The target was a lytic transglycosylase domain-containing protein from Bdellovibrionales.

Target sequence: MKTKQFTKWSFVIISAFTLSFYVENLFAAYDDHAGQGEISSATVSRLVHARELLGSSYEGSLAEKSASMPSVTNFVYTTFQEKLDGKWKKYAANLSATIISESERFGIDPIFVMAVIQTESQFDPTIIGSFGEIGLMQIKPDTAKWIAQKQGIAWKGKSTLKNPVMNVRIGIAYMSFLRKNFSGAARHYVAAYNMGPANVRKLASQSIQPKEYSSRVMTNYNQIYGMLVKVDAVAKL

Starting nanobody, numbered sequentially along the chain: QVQLQESGGGLVQAGGSLRLSCAASGSISSRSIAGWYRQAPGKQREFVAISFSREKIYAGSVKGRFTISRDNAKNTVYLQMNSLEPEDTAVYYCNVMEDIDEYWGQGTQVTVSA

Computed backbone of the complex, before any changes:
């Protein structure tokens, strides 16, 4: 009687392919019910990235609990209105629109972008880092110039990064580049945002995984999701 | 090179309504950020409303009274202003951010009398 490890391998390959078709067909069925409170493509994109970031911690997470929300846009806007100081509040609407639109375009969770901003600058657009990093997402000018060229963004020197909207747009594109460079391995590409991809790869060849920066980002990420879920709960009262 | 032309401003009594239009001379993508800002005499220009990616954001002072909409086939952005107050008196500017390019209209005067 042949009971069959070899058959098991065949079923795994078929099952992975069938699962992809099942997920696509599930979303097609959702579209057939247009006009009901359906999950938006933006929400799907956000939570796919949240699952990638949280790994085994995604189930039961605050990000998972947010799946019923129709949009995070007003929360993002309110957060920028609260955290930006003085004359910078005038950028809150455009910053929010840019984060939502560019995060969706690149498949990045906009709450994660806000966590990076909190970690890098505490929402202060004027911060200059010890190694010349600029603004909300603390981007080095050489890195920004390279990303801007790849994205078709006009580069006018450091002044481009002092515009908070352009700073965030370039920073999201850079994070997307790192995410692709590391094939979606969040432990690597989040660290690479801080120390650069070459340094992360060098440390990885020595079996060293830097965790300090990633831990700070993910702490802020969870705190921001905590506020999102709290605000949603109050709005439903 | 997109040019923006506002229309629909004027004089209205408090509690009244106006509808502003902003026509773009060229095609604007559905992904652009399009909206309205206003400037009262002696004050800085302030945010009113934007529309982007089927999303909308309103300033707190106008939420519930103003409605932004867009007709991408006509390259036009609208601002429906209801329950107008004297504090809404300002020059209203259309703004479109298309990728890195930012375009402004010349403005249309809205005056709300008591």
């Amino acid at each position: 009687m042949k009971t069959k490890q070899f058959t098991k391998w065949s079923f795994v390959i078929i099952s992975a392919f069938t699962l992809s078709f099942y997920v696509e067909n599930l979303f097609a069925a959702y579209d057939d019910h247009a006009g009901q409170g359906e999950i938006s493509s933006a929400t799907v994109s956000r939570l796919v990235h949240a699952r990638e970031l949280l790994g085994s911690s995604y189930e039961g997470s605050l990000a998972e609990k947010s799946a019923s929300m129709p949009s995070v846009t007003n929360f993002v806007y309110t957060t920028f209105q609260e955290k930006l100081d003085g004359k910078w509040k005038k950028y809150a609407a455009n910053l929010s629109a840019t984060i939502i639109s560019e995060s969706e375009r690149f498949g990045i969770d906009p709450i994660f972008v806000m966590a990076v901003i909190q970690t890098e600058s505490q929402f202060d657009p004027t911060i200059i880092g010890s190694f010349g990093e600029i603004g909300l997402m603390q981007i080095k000018p050489d890195t920004a110039k390279w990303i801007a060229q790849k994205q078709g963004i006009a580069w006018k020197g450091k002044s481009t990064l002092k515009n908070p909207v352009m700073n965030v747009r370039i920073g999201i594109a850079y994070m997307s580049f790192l995410r692709k460079n590391f094939s979606g391995a969040a432990r690597h590409y989040v660290a690479a945002y801080n120390m650069g991809p070459a340094n992360v790869r060098k440390l990885a060849s020595q079996s060293i995984q830097p965790k300090e920066y990633s831990s700070r980002v993910m702490t802020n990420y969870n705190q921001i999701y905590g506020m999102l879920v709290k605000v949603d709960a109050v709005a439903k009262l | 090179q997109v040019q923006l032309q506002e229309s629909g401003g004027g004089l209205v009594q408090a509690g009244g309504s106006l509808r502003l239009s902003c026509a773009a001379s060229g095609s604007i993508s559905s992904r652009s950020i399009a909206g309205w800002y206003r400037q009262a005499p002696g004050k800085q220009r302030e945010f009113v409303a934007i529309s982007f990616s089927r999303e909308k954001i309103y300033a707190g002072s106008v939420k519930g009274r103003f409605t932004i909409s867009r007709d991408n086939a006509k390259n036009t952005v609208y601002l429906q202003m209801n329950s107008l107050e004297p504090e809404d008196t300002a020059v209203y500017y259309c703004n479109v951010m298309e990728d890195i390019d930012e375009y402004w209209g010349q403005g249309t005067q809205v005056t709300v009398s008591a």

All structures and outcomes here were computed, so each verdict reflects a predicted interface rather than a measured affinity.

## Variant 1: Position 57

With Ile57→Val in the binder's CDR2, the complex was predicted to be far less stable than with the starting design. Ile57 had rested against target Thr73 and Tyr77. Valine is only one carbon smaller, yet the variant could not be placed reliably, suggesting that isoleucine's extra reach mattered. The starting design remained the current lead.

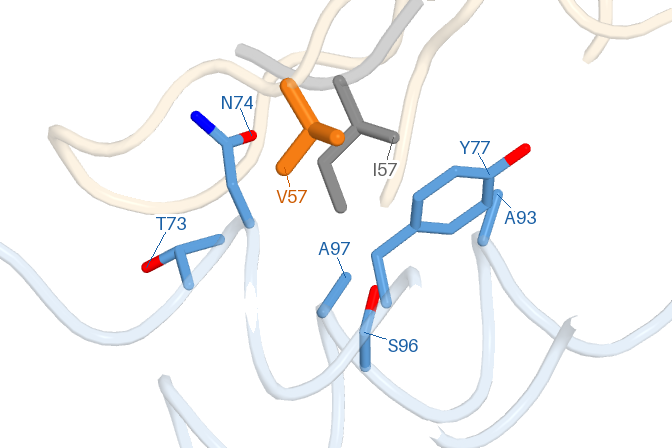
Ile57→Val near target Thr73 and Tyr77, with the old side chain gray, the new one orange and target residues blue. Throughout, dashed lines are the polar contacts of just the one model drawn; a bond that most other predictions lack is treated as absent in the text.

## Variant 2: Position 33

When Ile33→Leu was introduced in CDR1, the modelled complex was much weaker. Ile33 had covered target Ala97. Leucine has the same volume but branches farther from the backbone, so shape may have been the problem, though there was no trustworthy pose to check. Isoleucine stayed.

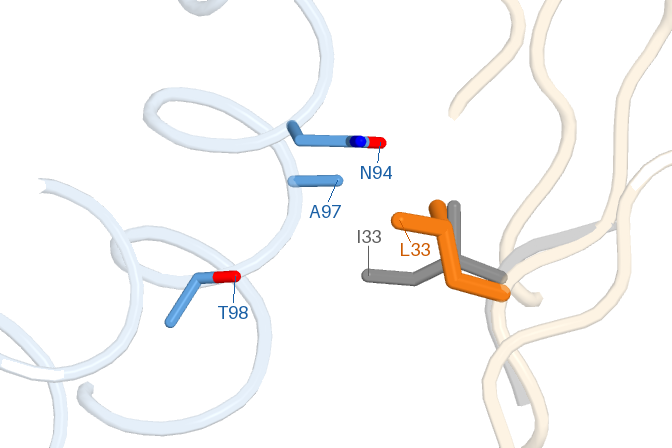
Ile33→Leu, laid onto the earlier design's pose, near target Asn94, Ala97 and Thr98.

## Variant 3: Positions 97, 99 and 100

The predicted outcome for Met97→Thr, Asp99→Tyr and Ile100→Tyr in CDR3 was a large loss against the current lead. Threonine gave up methionine's contact with target Asn94. Tyr99 lay against target Arg105 and had a backbone hydrogen bond to Arg169 in place of aspartate's salt bridge. Position 100 exchanged target Ala154 and Met166 for Gln151, Ile153 and Arg169. The new aromatic contacts apparently did not compensate, but no single replacement could be blamed. All were dropped.

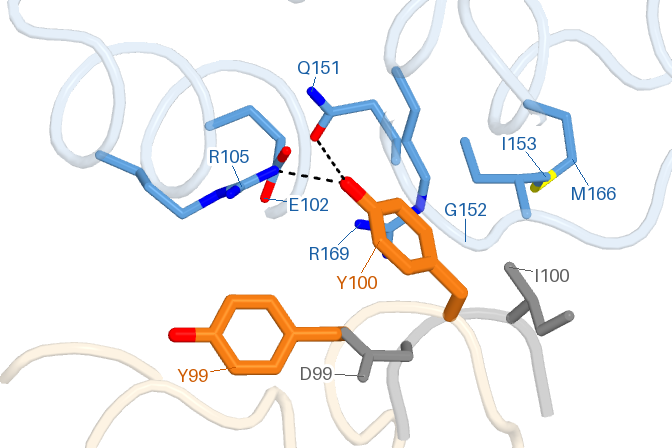
Asp99→Tyr and Ile100→Tyr near target Arg105, Gln151, Ile153 and Arg169.

## Variant 4: Positions 54, 99 and 100

As far as predicted binding went, Arg54→Gly, Asp99→Gly and Ile100→Asp were together beneficial. Position 54 had no lasting target contact before or after. Gly99 traded the salt bridge with target Arg169 for a backbone hydrogen bond. Asp100 stayed against target Met166 and hydrogen-bonded to the backbone of Ala154, a residue isoleucine had simply leaned on. The glycines may have let the loops settle more comfortably, but the contributions could not be separated. All three entered the current lead.

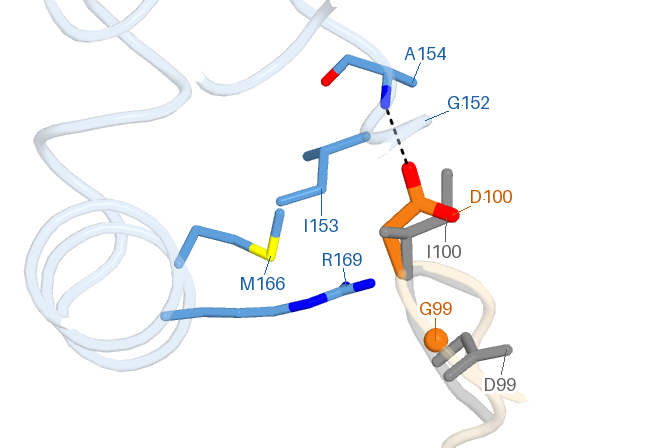
Asp99→Gly and Ile100→Asp near target Ala154, Met166 and Arg169.

## Variant 5: Position 55

With Glu55→Asp in CDR2, the computed complex was about as stable as before. Glutamate had hydrogen-bonded to target Ser71 and Thr73. The shorter aspartate lost the first bond but kept both the bond and the packing at Thr73, suggesting that the Ser71 bond was dispensable. The current lead retained Glu55.

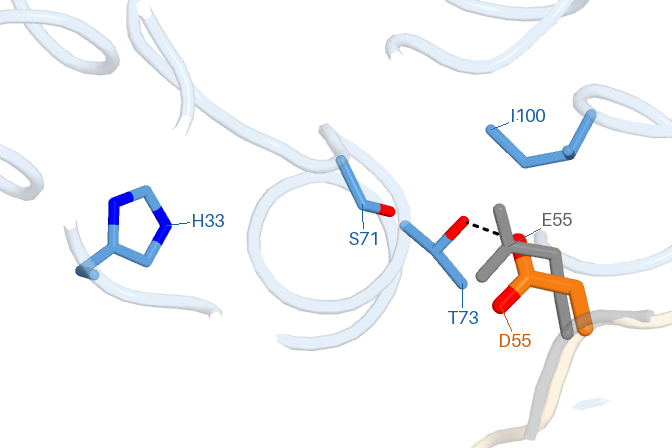
Glu55→Asp near target Ser71 and Thr73.

## Variant 6: Position 53

When Ser53→Leu was introduced in CDR2, the predicted complex was tighter. Serine's hydrogen bond to target Ser101 gave way to leucine packing against Ser101 and Glu104, and binder Arg31 gained a salt bridge with that glutamate. A hydroxyl can bond to water nearly as well as to protein, so covering this helix, along with the new charge pair, plausibly offered more. Leu53 was carried forward.

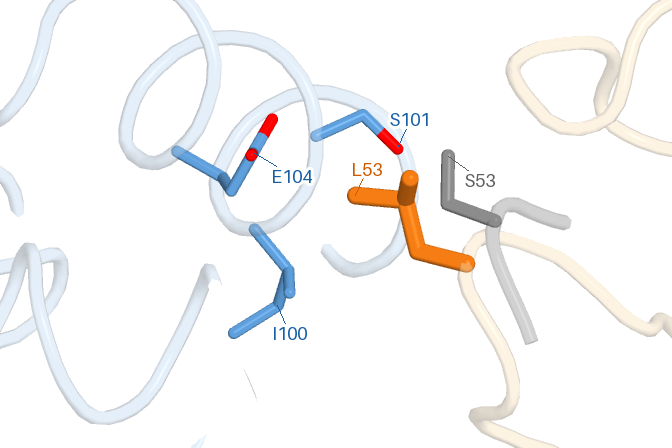
Ser53→Leu near target Ile100, Ser101 and Glu104.

## Variant 7: Positions 31, 52 and 58

Against the current lead, Arg31→Trp, Phe52→Asn and Tyr58→Pro gave a large loss in predicted binding. Arg31, in CDR1, had engaged target Ser101, Glu104 and Arg105. In CDR2, Phe52 had covered target Thr73, Ala97 and Ile100, while Tyr58 only grazed target Tyr77. No reliable pose emerged. The lost charge, the lost phenyl ring or proline's backbone restriction could each have contributed, and none of the replacements was kept.

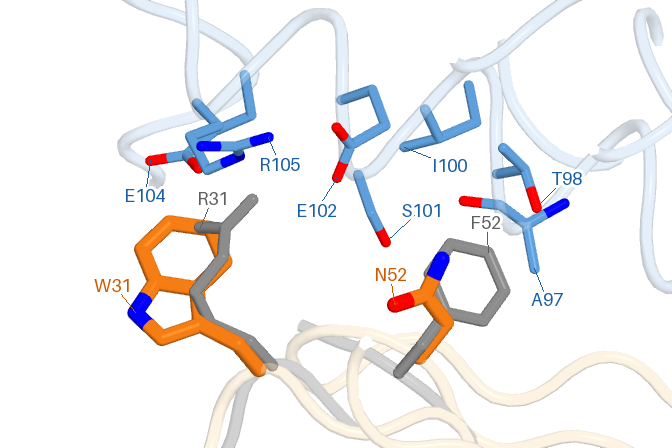
Arg31→Trp and Phe52→Asn, laid onto the earlier design's pose, near target Ala97, Ile100, Glu104 and Arg105.

## Variant 8: Position 55

For modelled binding, Glu55→Arg was strongly detrimental. Arginine kept the hydrogen bond and packing at target Thr73, left Met69 and Pro70, and reached Ile100 and Glu104. It formed a salt bridge with Glu104, while binder Arg31 switched from that residue to target Glu102. The two arginines may have competed for one partner. Glu55 stayed.

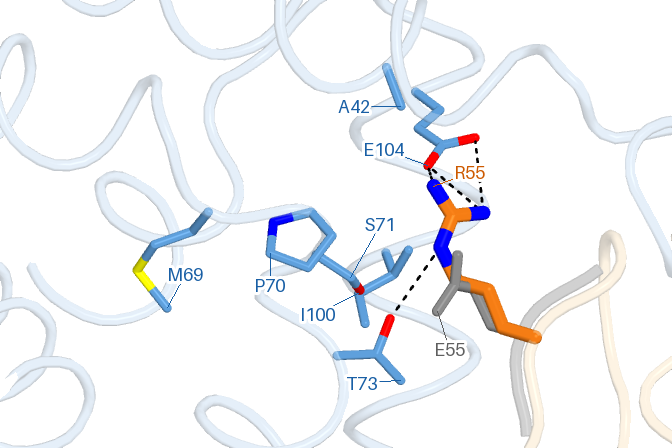
Glu55→Arg near target Met69, Pro70, Thr73, Ile100 and Glu104.

## Variant 9: Position 100

Once the binder acquired Asp100→Pro, the complex was predicted to be more stable. Aspartate's hydrogen bond to the backbone of target Ala154 disappeared, and the proline ring settled against target Ile153 and Met166. A compact nonpolar ring probably suited these hydrophobic side chains better than a carboxylate, and it may also have steadied CDR3. Pro100 joined the current lead.

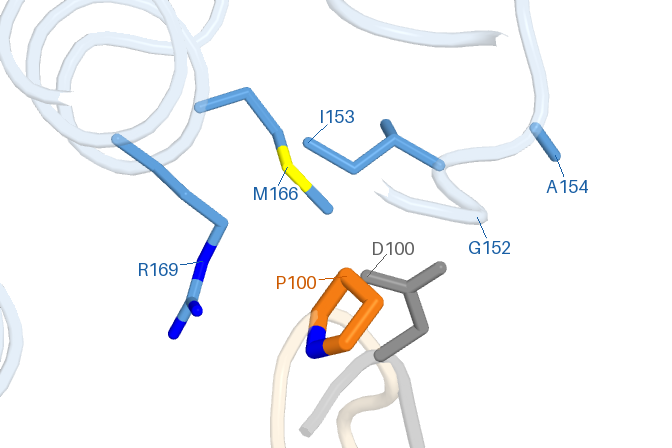
Asp100→Pro near target Ile153, Ala154 and Met166.

## Variant 10: Position 100

When Pro100→Gly was introduced, the modelled complex was weaker. Glycine lost target Ile153 and only brushed Met166 and Arg169. Binder Gly99 also lost its backbone bond to Arg169, although binder Met97 picked up target Val165. Removing the ring likely cost both packing surface and loop order, so proline was retained.

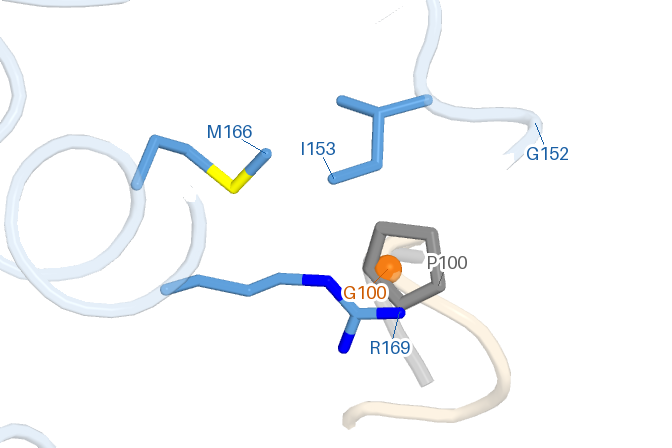
Pro100→Gly near target Ile153, Met166 and Arg169.

## Variant 11: Positions 31, 56 and 58

The computed outcome for Arg31→Gln, Lys56→Thr and Tyr58→Asp was a large loss. None of the new residues held a target contact, the binder shifted, and its Pro100 came away from target Met166. Lys56 and Tyr58 had merely skimmed target Asn74 and Tyr77, respectively, making the loss of Arg31's interactions the likeliest cause, though this variant did not isolate it. The set was discarded.

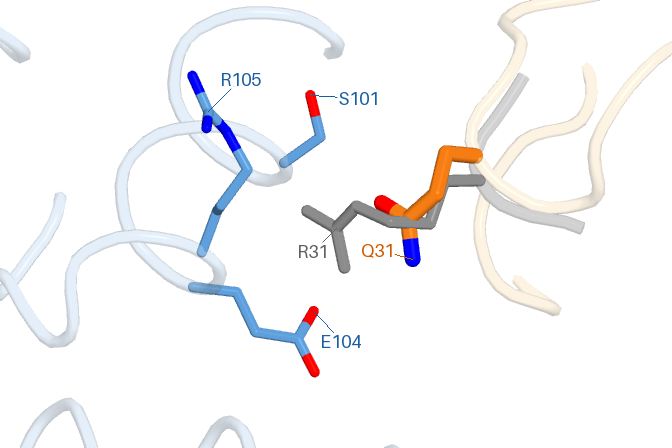
Arg31→Gln near target Ser101, Glu104 and Arg105.

## Variant 12: Position 31

As far as predicted binding went, Arg31→Asn alone was highly detrimental. Arginine had hydrogen-bonded to the backbone of target Ser101, formed a salt bridge with Glu104 and lain against Arg105 despite their like charges. Asparagine sustained none of this, presumably because it is both short and neutral. Arg31 stayed.

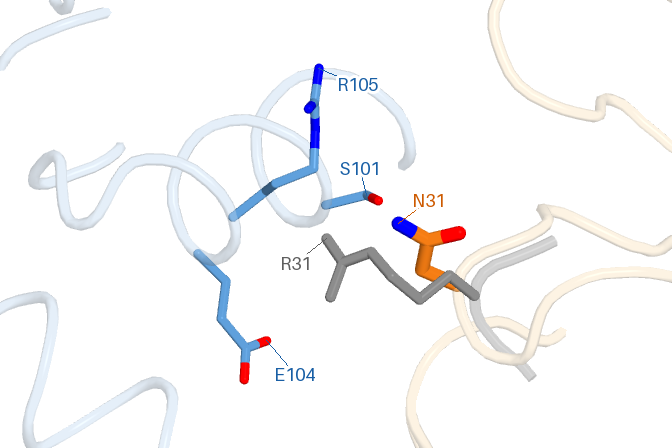
Arg31→Asn near target Ser101, Glu104 and Arg105.

## Variant 13: Position 52

With Phe52→Leu, the complex was expected to be far less stable. Leucine still touched target Ala97 and Ile100 but no longer reached Thr73. Elsewhere, binder Arg31, Leu53 and Pro100 lost their packing against target Arg105, Ser101 and Met166, respectively. The broad phenyl ring seemed to help seat all three loops, and it was kept.

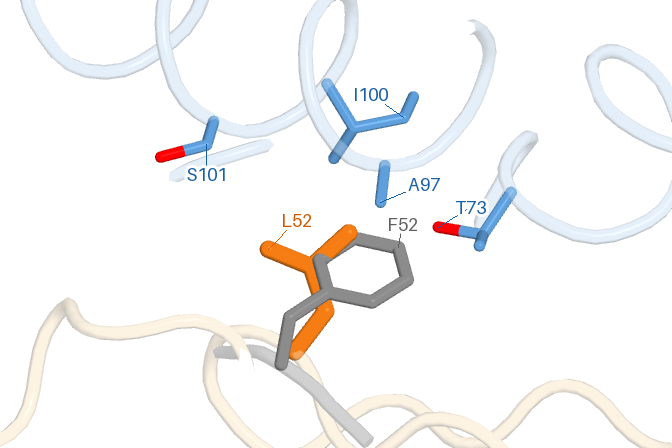
Phe52→Leu near target Thr73, Ala97 and Ile100.

## Variant 14: Position 100

When Pro100→Tyr was introduced, the predicted complex was weaker. Tyrosine hydrogen-bonded to target Arg105 and Gln151 and lay against Gln151, Ile153 and Arg169, but gave up Met166. These added interactions apparently mattered less than proline's compact fit or its constrained backbone. The current lead was unchanged.

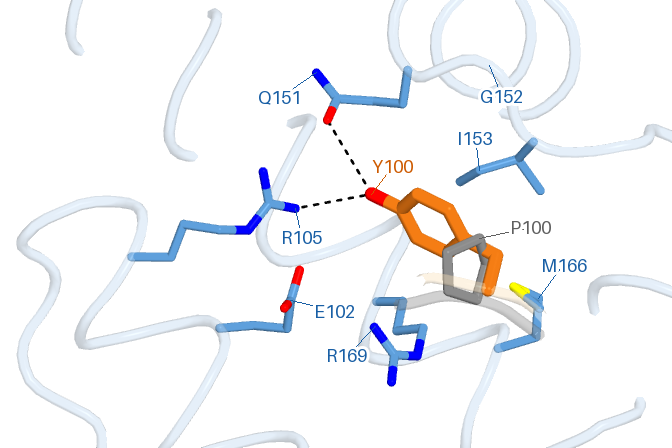
Pro100→Tyr near target Arg105, Gln151, Ile153, Met166 and Arg169.

## Variant 15: Position 100

Compared with the current lead, Pro100→Ile, which restored the starting residue, gave a loss in modelled binding. Isoleucine met target Ile153 and Met166 just as proline had, so the local contacts did not explain the result. Binder Met97 did lose target Asn94, hinting that proline shaped the rest of the loop. Pro100 stayed.

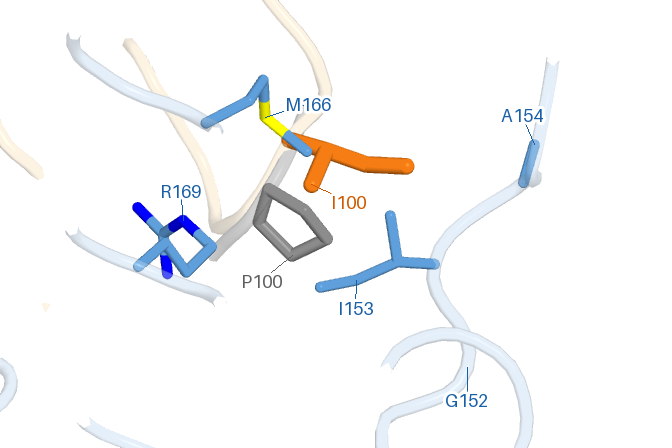
Pro100→Ile near target Ile153 and Met166.

## Variant 16: Position 31

For computed binding, Arg31→Leu was severely detrimental. Leucine made no persistent contact where arginine had engaged target Ser101, Glu104 and Arg105. With a hydrophobic side chain faring poorly, as the polar asparagine had, the site appeared to need arginine's combination of reach, charge and hydrogen-bond donors. The replacement was dropped.

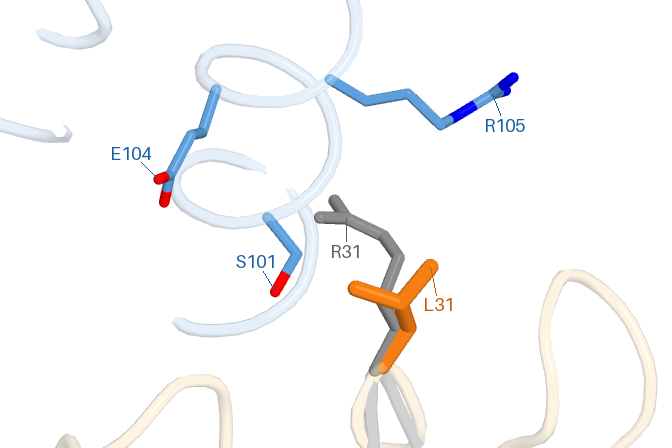
Arg31→Leu near target Ser101, Glu104 and Arg105.

## Variant 17: Position 97

With Met97→Leu in CDR3, the predicted complex was about as stable as before. Both side chains rested against target Asn94, suggesting that either medium-sized nonpolar residue could supply this contact. The current lead kept Met97.

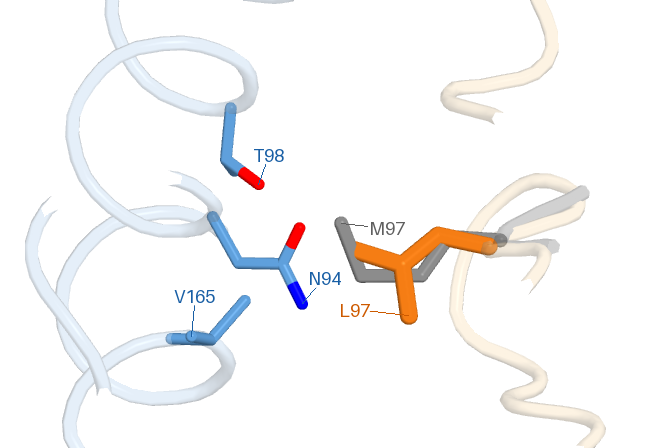
Met97→Leu near target Asn94, Thr98 and Val165.

## What the predictions favored

The best design overall was variant 9, predicted to bind far better than the start. It carried Ser53→Leu, Arg54→Gly, Asp99→Gly and, by way of aspartate, Ile100→Pro.

Final sequence: QVQLQESGGGLVQAGGSLRLSCAASGSISSRSIAGWYRQAPGKQREFVAISFLGEKIYAGSVKGRFTISRDNAKNTVYLQMNSLEPEDTAVYYCNVMEGPDEYWGQGTQVTVSA

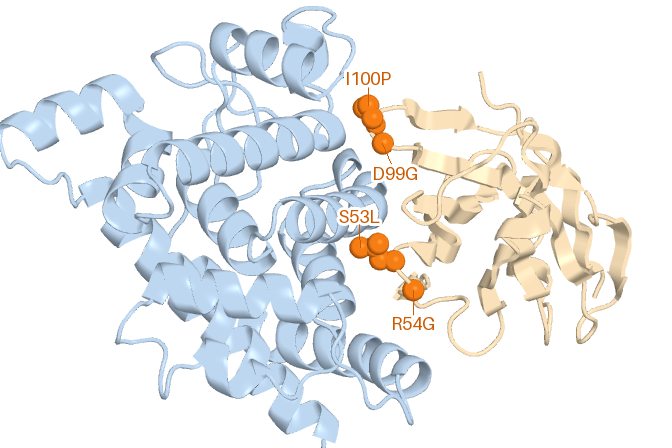
The final complex, with the target pale blue, the binder pale orange and side chains that differ from the start as orange spheres.

The confidently modelled interface lay mostly on target helices. Against target Thr73, Tyr77, Ala97 and Ile100, the predictions favored precisely shaped hydrophobic residues: binder Ile33, Phe52 and Ile57. Binder Phe47 and Ile50 extended that packing, while framework Tyr37 and Lys63 hydrogen-bonded to target Asn94 and Asn25, respectively, though these four were never varied.

Around target Ser101 and Glu104, the favored binder residues were a long, positive Arg31 and a nonpolar Leu53. In CDR3, compact, rigid Pro100 suited target Ile153 and Met166, beside Gly99's backbone bond to target Arg169, although neither new glycine was tested alone. Binder position 55 accepted either acid, and position 97 methionine or leucine.

The predictions argued against replacing the binder's Arg31, putting arginine at 55, exchanging Pro100 for a more flexible or bulkier residue, and trimming or reshaping the hydrophobic side chains at 33, 52 and 57, however conservative the replacement looked.